Side-chain changes in a minibinder against a DUF3786 domain-containing protein

The target is a DUF3786 domain-containing protein from unclassified Euryarchaeota.

Target sequence: MGEDRWLAGAFEKVKEALSHRDVSTIASGSGGALEDGSIRLRVLNRIALISTEGWSVVWQDGGEPDPDMKVVLLHYLLGAPGRLDGTLISYRDVEGGSLYYSVFHQRAIAPMVNMFENDPAALDRSAIALGGARVQRGDMSFDFLFFPFLLVNISFWKGDEEVPTTGNILFDASAARALRAEDLAHLSGDFVRYLRRGKM

Starting binder sequence: MRYFFFDDRDEVKEFLKEAFGVFIAFIRRAKRDGNEEDLEDRIYYFAAFLWSYFRRYFGDNEELEELLENLIESAFDVARE

Computed backbone of the complex, before any changes:
């Protein structure tokens, strides 16, 4: 058993699940466009091209996503959430999210808050570079369409001598239909990695 | 800048044990509630995600790999009870 075995197996399992679904329904439910046997899907500030015959994933501008992000993307297609709901929910509101919260916090919230504490101007520039839209929440906040029907909000509250700096990651309620708790934790960890780098 | 929060190996090991402990609790709740349909697939995805995350930061690490395999096997054992 090796690392490649688990990831390769995960990829084959999600492809198998997708192969039994109607591709037109997957495309419309994802917010992507079905064109010549491929789904064209916006992912943050890039566009993914997904073959519906083999479920391979490449970037329109060259290269391909990391394999773990491909699995998350294919799970999102399988979820086919259909729309944004317009209401923010916490990770704890997702099925299993209360149980997985420590994983989500350590993977994503904690390192994100550390980035804000160390260099908020750099984080601000990274958020804009990834296609974030400024919103009014806390001391700094952005909305991102990670996928067309998966909105991620990040928000920060600067601390002082008595109260720690805090932050949160919230989702549009469509996230509960789109992905499971373990997917959202992994996606959020990767998202924070993108914020640190300033790019996908 | 670092890609992850952990600075030493013991912190990584404790995180992995906690993550799988939580996941095993989920498995047991799902079995108790009769929601077992895709449980082994979810274990597989969870394992793949955690493996991918830590390999990105630690590369090939025999001790962590062995720990991950043991934790994954434990989760499957619980799912199959």
């Amino acid at each position: 058993m090796g690392e490649d075995r688990w990831l390769a197996g995960a990829f084959e399992k999600v492809k198998e699940a997708l192969s039994h679904r109607d591709v037109s329904t997957i495309a419309s439910g994802s917010g992507g466009a079905l064109e010549d046997g491929s789904i064209r899907l916006r992912v943050l500030n890039r566009i993914a091209l997904i073959s519906t015959e083999g479920w391979s994933v490449v970037w329109q501008d060259g290269g391909e996503p990391d394999p773990d992000m491909k699995v998350v993307l294919l799970h999102y297609l399988l979820g086919a959430p259909g729309r944004l709901d317009g209401t923010l929910i916490s990770y704890r509101d997702v099925e299993g999210g209360s149980l997985y919260y420590s994983v989500f916090h350590q993977r994503a919230i904690a390192p994100m808050v550390n980035m804000f504490e160390n260099d908020p101007a750099a984080l601000d520039r990274s958020a804009i570079a990834l296609g974030g839209a400024r919103v009014q929440r806390g001391d700094m906040s952005f909305d991102f369409l990670f996928f067309p029907f998966l909105l991620v909000n990040i928000s920060f509250w600067k601390g002082d001598e008595e109260v720690p700096t805090t932050g949160n990651i919230l989702f549009d309620a469509s996230a509960a239909r789109a992905l499971r708790a373990e997917d959202l934790a992994h996606l959020s960890g990767d998202f924070v990695r993108y914020l640190r780098r300033g790019k996908m | 800048m670092r890609y992850f929060f952990f600075d030493d190996r013991d912190e990584v090991k404790e995180f992995l044990k906690e993550a799988f402990g939580v996941f095993i609790a989920f498995i047991r709740r799902a079995k108790r509630d009769g929601n077992e349909e895709d449980l082994e697939d979810r274990i597989y995805y969870f394992a793949a995600f955690l493996w991918s995350y830590f390999r990105r930061y630690f590369g090939d690490n025999e001790e962590l790999e062995e720990l991950l395999e043991n934790l994954i096997e434990s989760a499957f054992d619980v799912a199959r009870e």

All structures here are computed models, and the binding outcomes drawn from them are predictions rather than measurements.

1. The first variant combines the binder changes F5R, R56K and E69D. In the starting design, F5 on helix 1 rests against target A110, R56 on helix 3 forms salt bridges with target D66, D68 and D190, and E69 on helix 4 grazes the target's N-terminus. The predicted outcome is a large loss of binding. The variant cannot be placed reliably. Lysine may span the acidic cluster less well than arginine's broad guanidinium group, but any of the changes could be responsible.

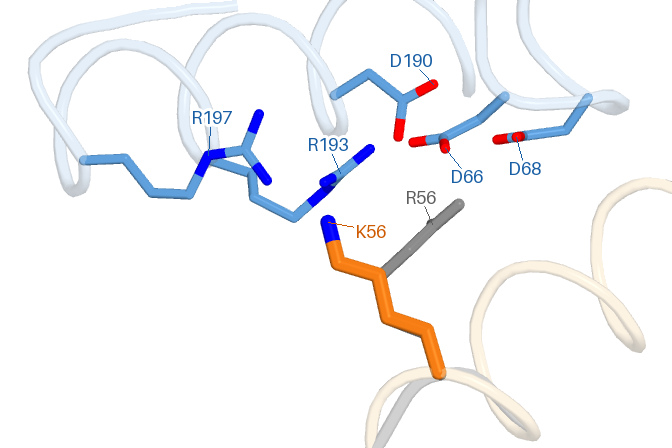
R56K laid onto the earlier pose, with the old side chain gray, the new one orange, and target D66, D68, D190, R193 and R197 blue. These views use one predicted model apiece and draw its polar contacts as dashes; the text counts only contacts that most of the models share.

2. A19M lengthens a helix 2 alanine that only brushes target V103. With this change, affinity will probably stay about the same. Methionine packs against V103, but elsewhere binder R42 loses its salt bridge to target E95, so gains and losses may cancel. The change is not kept.

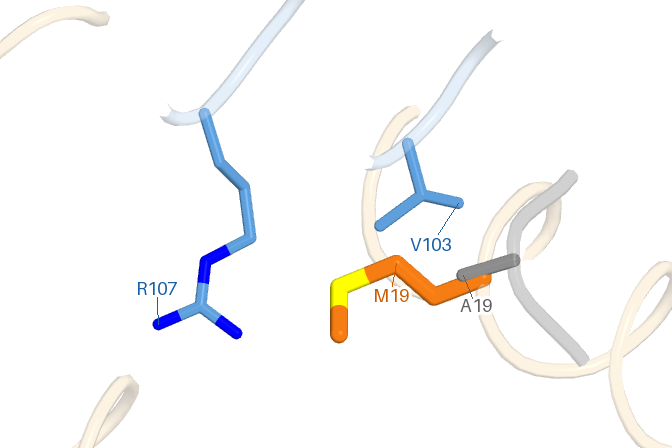
A19M beside target V103 and R107.

3. Y3L, F26I and A47L come together. Binder Y3 grazes target R196, F26 lies against target E95 and L99, and A47 meets target W6. Against the running best, this set is predicted to leave a far poorer binder. No dependable complex emerges. Leucine might crowd W6 where alanine fits, though that change is not isolated.

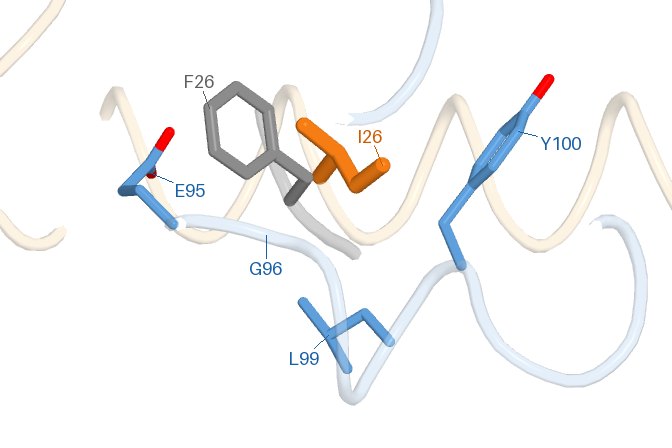
F26I beside target E95, G96, L99 and Y100.

4. The next changes are E18N, Y44A and I72Y. Binder E18 hydrogen-bonds to target Q106, Y44 on helix 3 covers target W6, G9 and K13, and I72 on helix 4 also touches W6. This mutant should bind far less avidly than the running best. Its contacts are uncertain, but removing one ring and adding another could disturb the packing around W6.

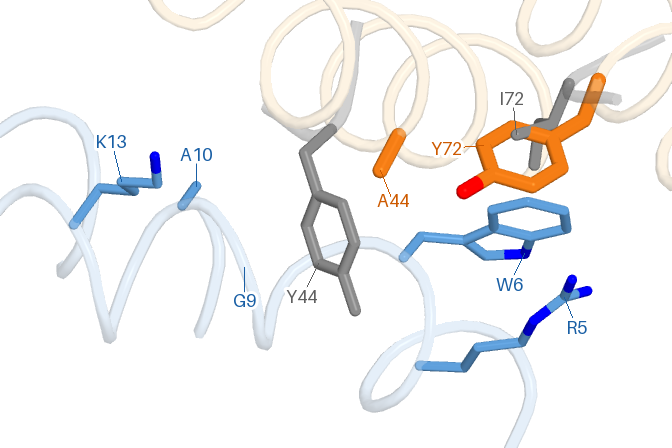
Y44A and I72Y near target W6, G9 and K13.

5. F23L alone replaces a helix 2 ring that rests on target Y100. The computed outcome is a large loss of binding. The model finds no convincing placement, which suggests that the aromatic ring helps to hold the starting arrangement.

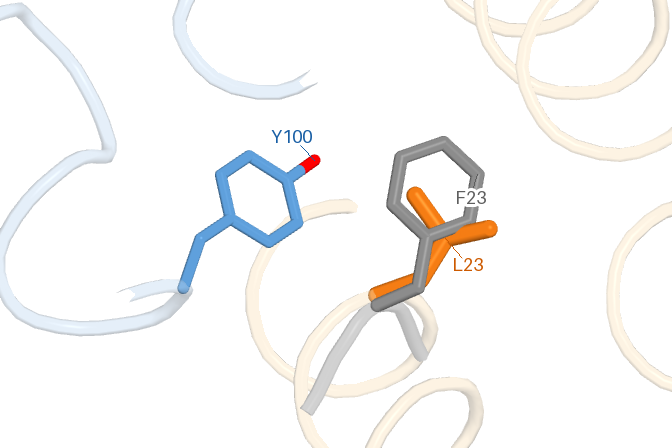
F23L laid onto the earlier pose, beside target Y100.

6. F46I, A48G and R56Y all fall in helix 3. Binder F46 skims target E182, A48 sits against target W6 and L7, and R56 pairs with the target's aspartate cluster. With these changes, affinity will probably fall sharply. The new contacts are unresolved. Tyrosine cannot form salt bridges and glycine tends to weaken helices, so either could contribute.

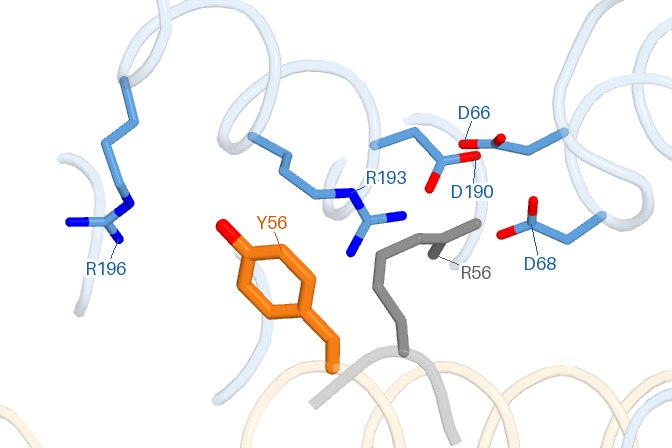
R56Y near target D66, D68, D190 and R193.

7. This variant joins F6Y, F23L and W51F. Binder F6 just reaches target Q106, F23 meets target Y100, and W51 lies against target E3 and W6. The combination is predicted to leave binding essentially unchanged. The binder adopts a different pose, in which none of the new residues contacts the target steadily. That shift may explain why F23L is tolerated here. The starting design remains the running best.

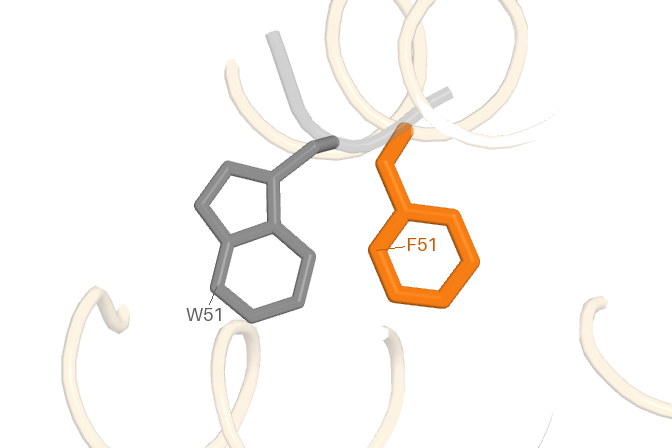
W51F with the old binder laid onto the new pose, and no target residue near enough to draw.

8. W51L puts a smaller, branched side chain in place of the helix 3 indole that covers target E3 and W6. The mutant should bind much less avidly than the running best. It has no trustworthy pose; leucine plausibly lacks the broad, flat surface that suits this site.

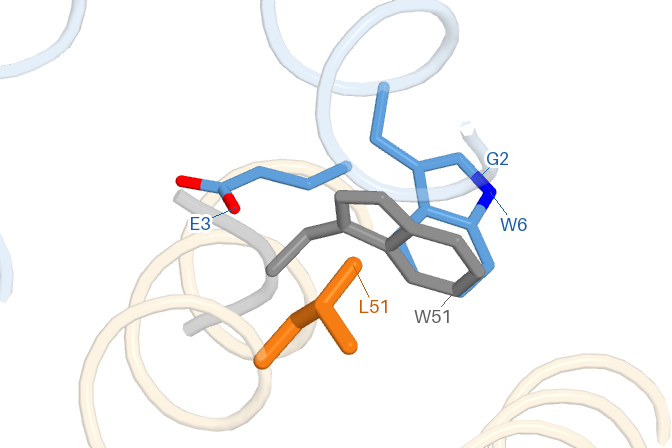
W51L beside target G2, E3 and W6.

9. W51F, now alone, alters the same contact with target E3 and W6. The predicted outcome is a loss of binding, though a smaller one than with leucine. Placement is again uncertain. The order of tryptophan, phenylalanine, then leucine suggests that both aromatic character and size count in the original pose.

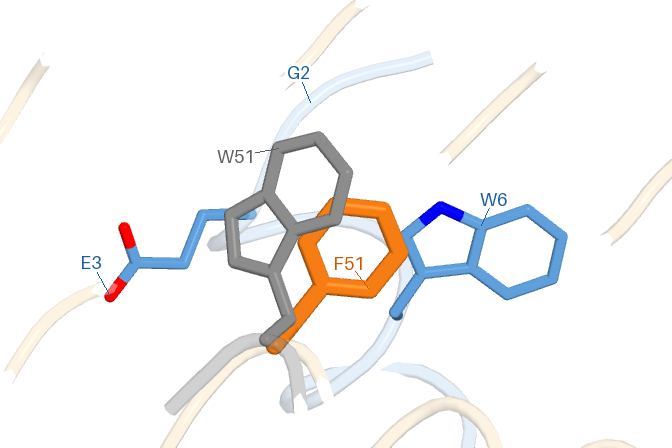
W51F laid onto the earlier pose, beside target G2, E3 and W6.

10. Y44E and A48M alter adjacent turns of helix 3, where Y44 touches target W6, G9 and K13, and A48 touches target W6 and L7. Affinity is expected to drop steeply. No reliable complex is obtained. Glutamate could in principle pair with K13, but that may not repay the lost ring, and methionine's effect cannot be separated.

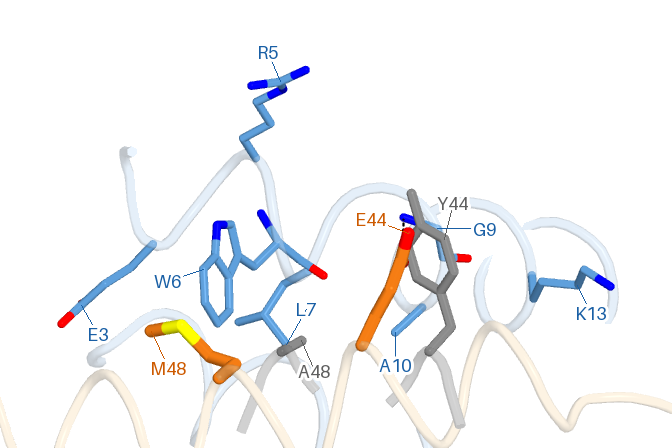
Y44E and A48M near target W6, L7, G9 and K13.

11. F49Y adds a hydroxyl to a helix 3 ring lodged among target V71, V72, E182, D183 and H186. Against the running best, it is predicted to give a better binder. Tyrosine keeps that packing and hydrogen-bonds to target H75 and D183, although binder R55 loses its salt bridge to target D4. The partly polar pocket appears to reward a ring with a polar tip. This variant becomes the running best.

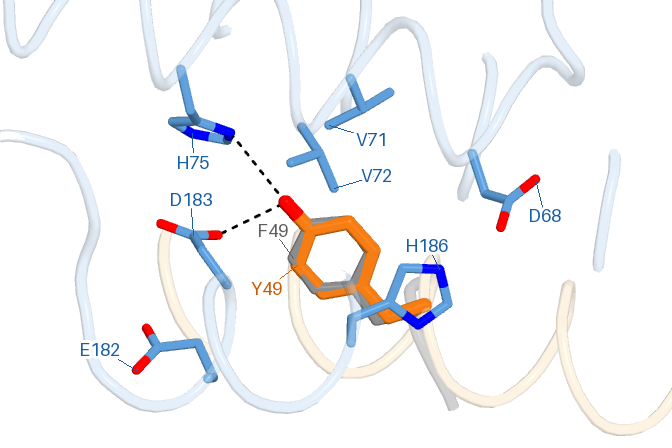
F49Y among target V71, V72, H75, E182, D183 and H186.

12. F4L and N35Q follow. Binder F4 on helix 1 leans on target P111, while the loop residue N35 has no lasting contact. The mutant should bind more avidly than the running best. L4 still meets P111, and Q35 grazes target E95. Binder F23 leaves target Y100 and, with binder F46, settles against target E182. The benefit may therefore come from indirect repacking. Both changes are carried forward.

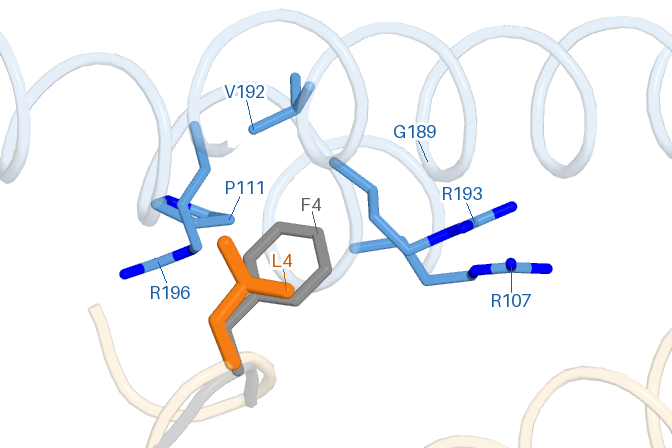
F4L near target R107, P111, V192, R193 and R196.

13. F76M exchanges a helix 4 ring that contacts target W6 for a flexible chain. The modelled outcome is a large loss of binding. The variant has no well-defined position on the target. A rigid ring may be needed to enclose W6, or to brace the binder's own helices around it.

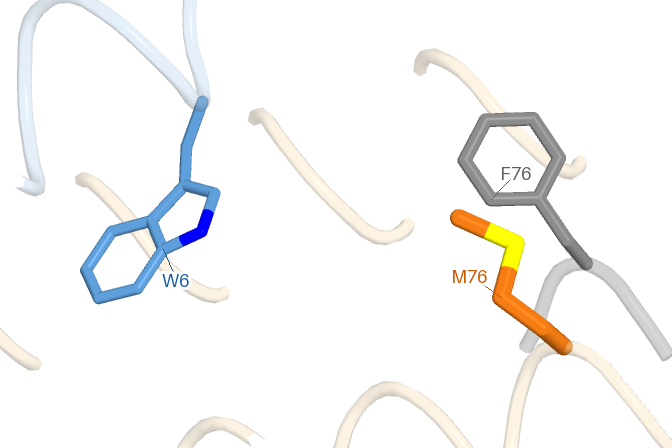
F76M beside target W6.

14. V22A, F26L and D38E are made together. On helix 2, V22 touches target L99 and Y100, and F26 touches these and target G96; the loop residue D38 now only skims target R180. With these changes, affinity will probably increase. A22 keeps the Y100 contact, L26 keeps the old ring's partners, and E38 still skims R180. Binder R29 gains packing with target L99, and binder R42 with target E182. Smaller side chains may let helix 2 seat better, though no single change can be credited. All are kept.

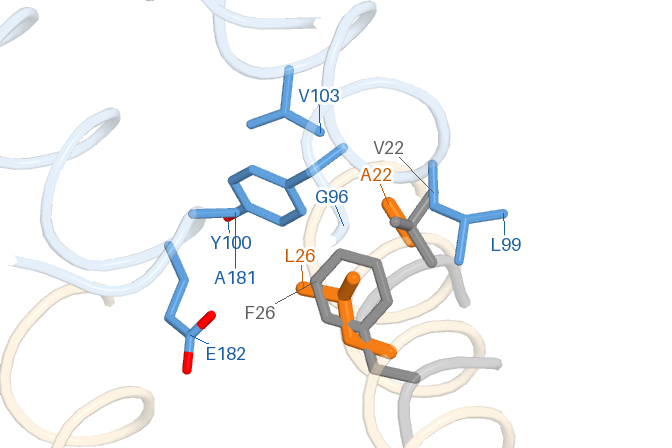
F26L and V22A near target G96, L99, Y100 and V103.

15. F46L, A48F and R56D alter helix 3, where F46 contacts target Y100 and E182, A48 contacts target W6 and L7, and R56 bridges the target's aspartates. The set is predicted to leave a poorer binder than the running best. L46 keeps its partners and F48 extends to target D68 and V71, but D56 makes no stable contact. The lost salt bridges probably outweigh the added packing.

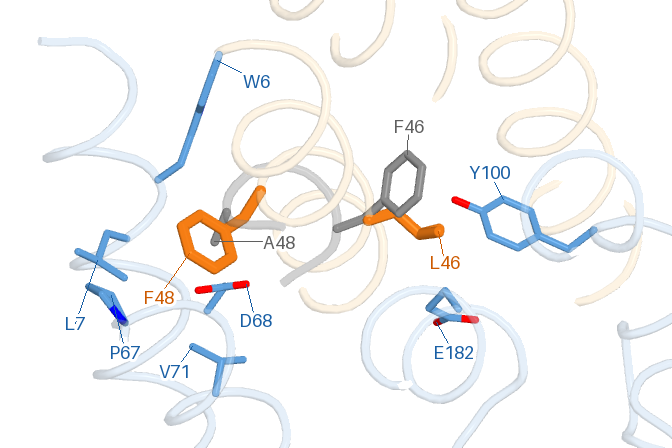
A48F and F46L near target W6, L7, D68, V71, Y100 and E182.

16. E38D and F46R shorten the loop glutamate near target R180 and replace the ring lying against target Y100 and E182. This mutant should bind far less avidly than the running best. D38 forms a salt bridge with R180 and R46 hydrogen-bonds to Y100, yet binder positions 23, 42 and 46 all stop packing against E182. The new polar contacts may not cover the cost of putting a charge into a packed region.

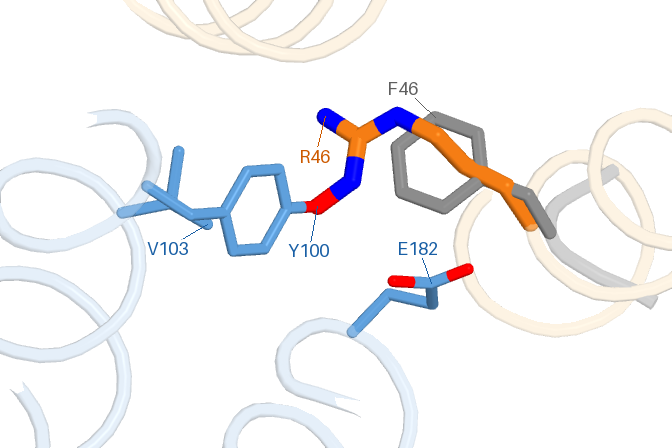
F46R beside target Y100, V103 and E182.

17. F6E, R42A and Y44M are combined. Binder F6 has no persistent target contact, R42 packs against target R180 and forms a salt bridge with target E182, and Y44 covers target W6, G9 and K13. Affinity is expected to decrease greatly. The complex is too uncertain to show why, but losing the salt bridge or the tyrosine ring could each matter.

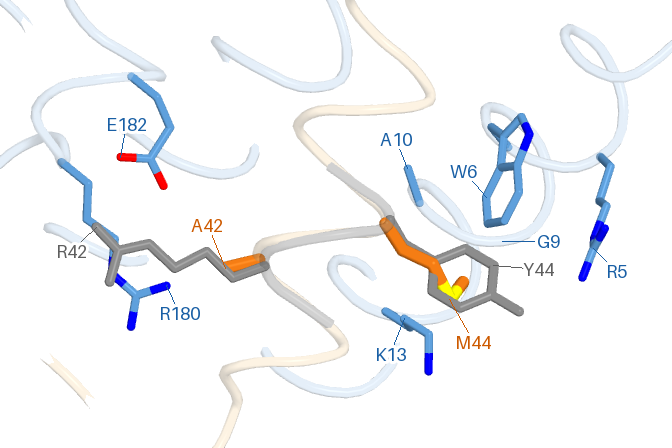
Y44M and R42A laid onto the earlier pose, near target W6, G9, K13, R180 and E182.

18. F6L, F23L and R56G replace, respectively, a residue without a steady target partner, a ring against target E182, and the arginine at the target's aspartate cluster. Together they are predicted to leave a far poorer binder. L6 and G56 make no lasting contact, and L23 merely brushes target Y100. New salt bridges from binder E38 to target R180 and from binder E69 to target R5 apparently cannot replace what R56 and F23 supply.

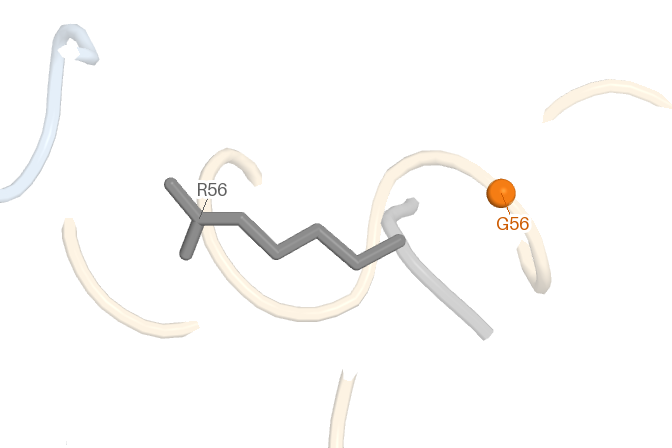
R56G with the old binder laid onto the new pose, and no target residue near enough to draw.

The best design overall is variant 14, which carries F4L, V22A, F26L, N35Q, D38E and F49Y. It is predicted to bind far better than the starting design, and its interface is modelled with confidence.

Final binder sequence: MRYLFFDDRDEVKEFLKEAFGAFIALIRRAKRDGQEEELEDRIYYFAAYLWSYFRRYFGDNEELEELLENLIESAFDVARE

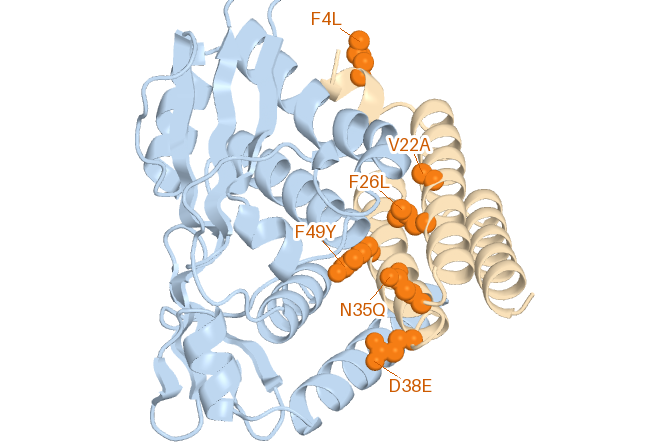
The whole final complex, with the target pale blue, the binder pale orange, and side chains that differ from the start as orange spheres.

The predictions favor a binder whose helix 3 carries most of the interface. Position 49 does better as tyrosine, which in the final model packs against target V71, V72 and H186 and hydrogen-bonds to target D183. Arginine at binder position 56 suits target D66, D68 and D190, although it is never changed alone. Binder D41 and R42 add salt bridges to target K13 and E182, respectively. Around target W6, the models favor tryptophan at binder position 51 and phenylalanine at 76, with less direct support for tyrosine at 44.

Near target L99, Y100 and E182, the predictions favor keeping the binder's rings at 23 and 46, alongside the smaller A22 and L26. Those smaller residues are supported only as a set with E38, just as L4 is supported only together with Q35. The changes to avoid are those that shrink or remove the rings around target W6, strip the arginine from the acidic cluster, or give up established packing for new polar contacts.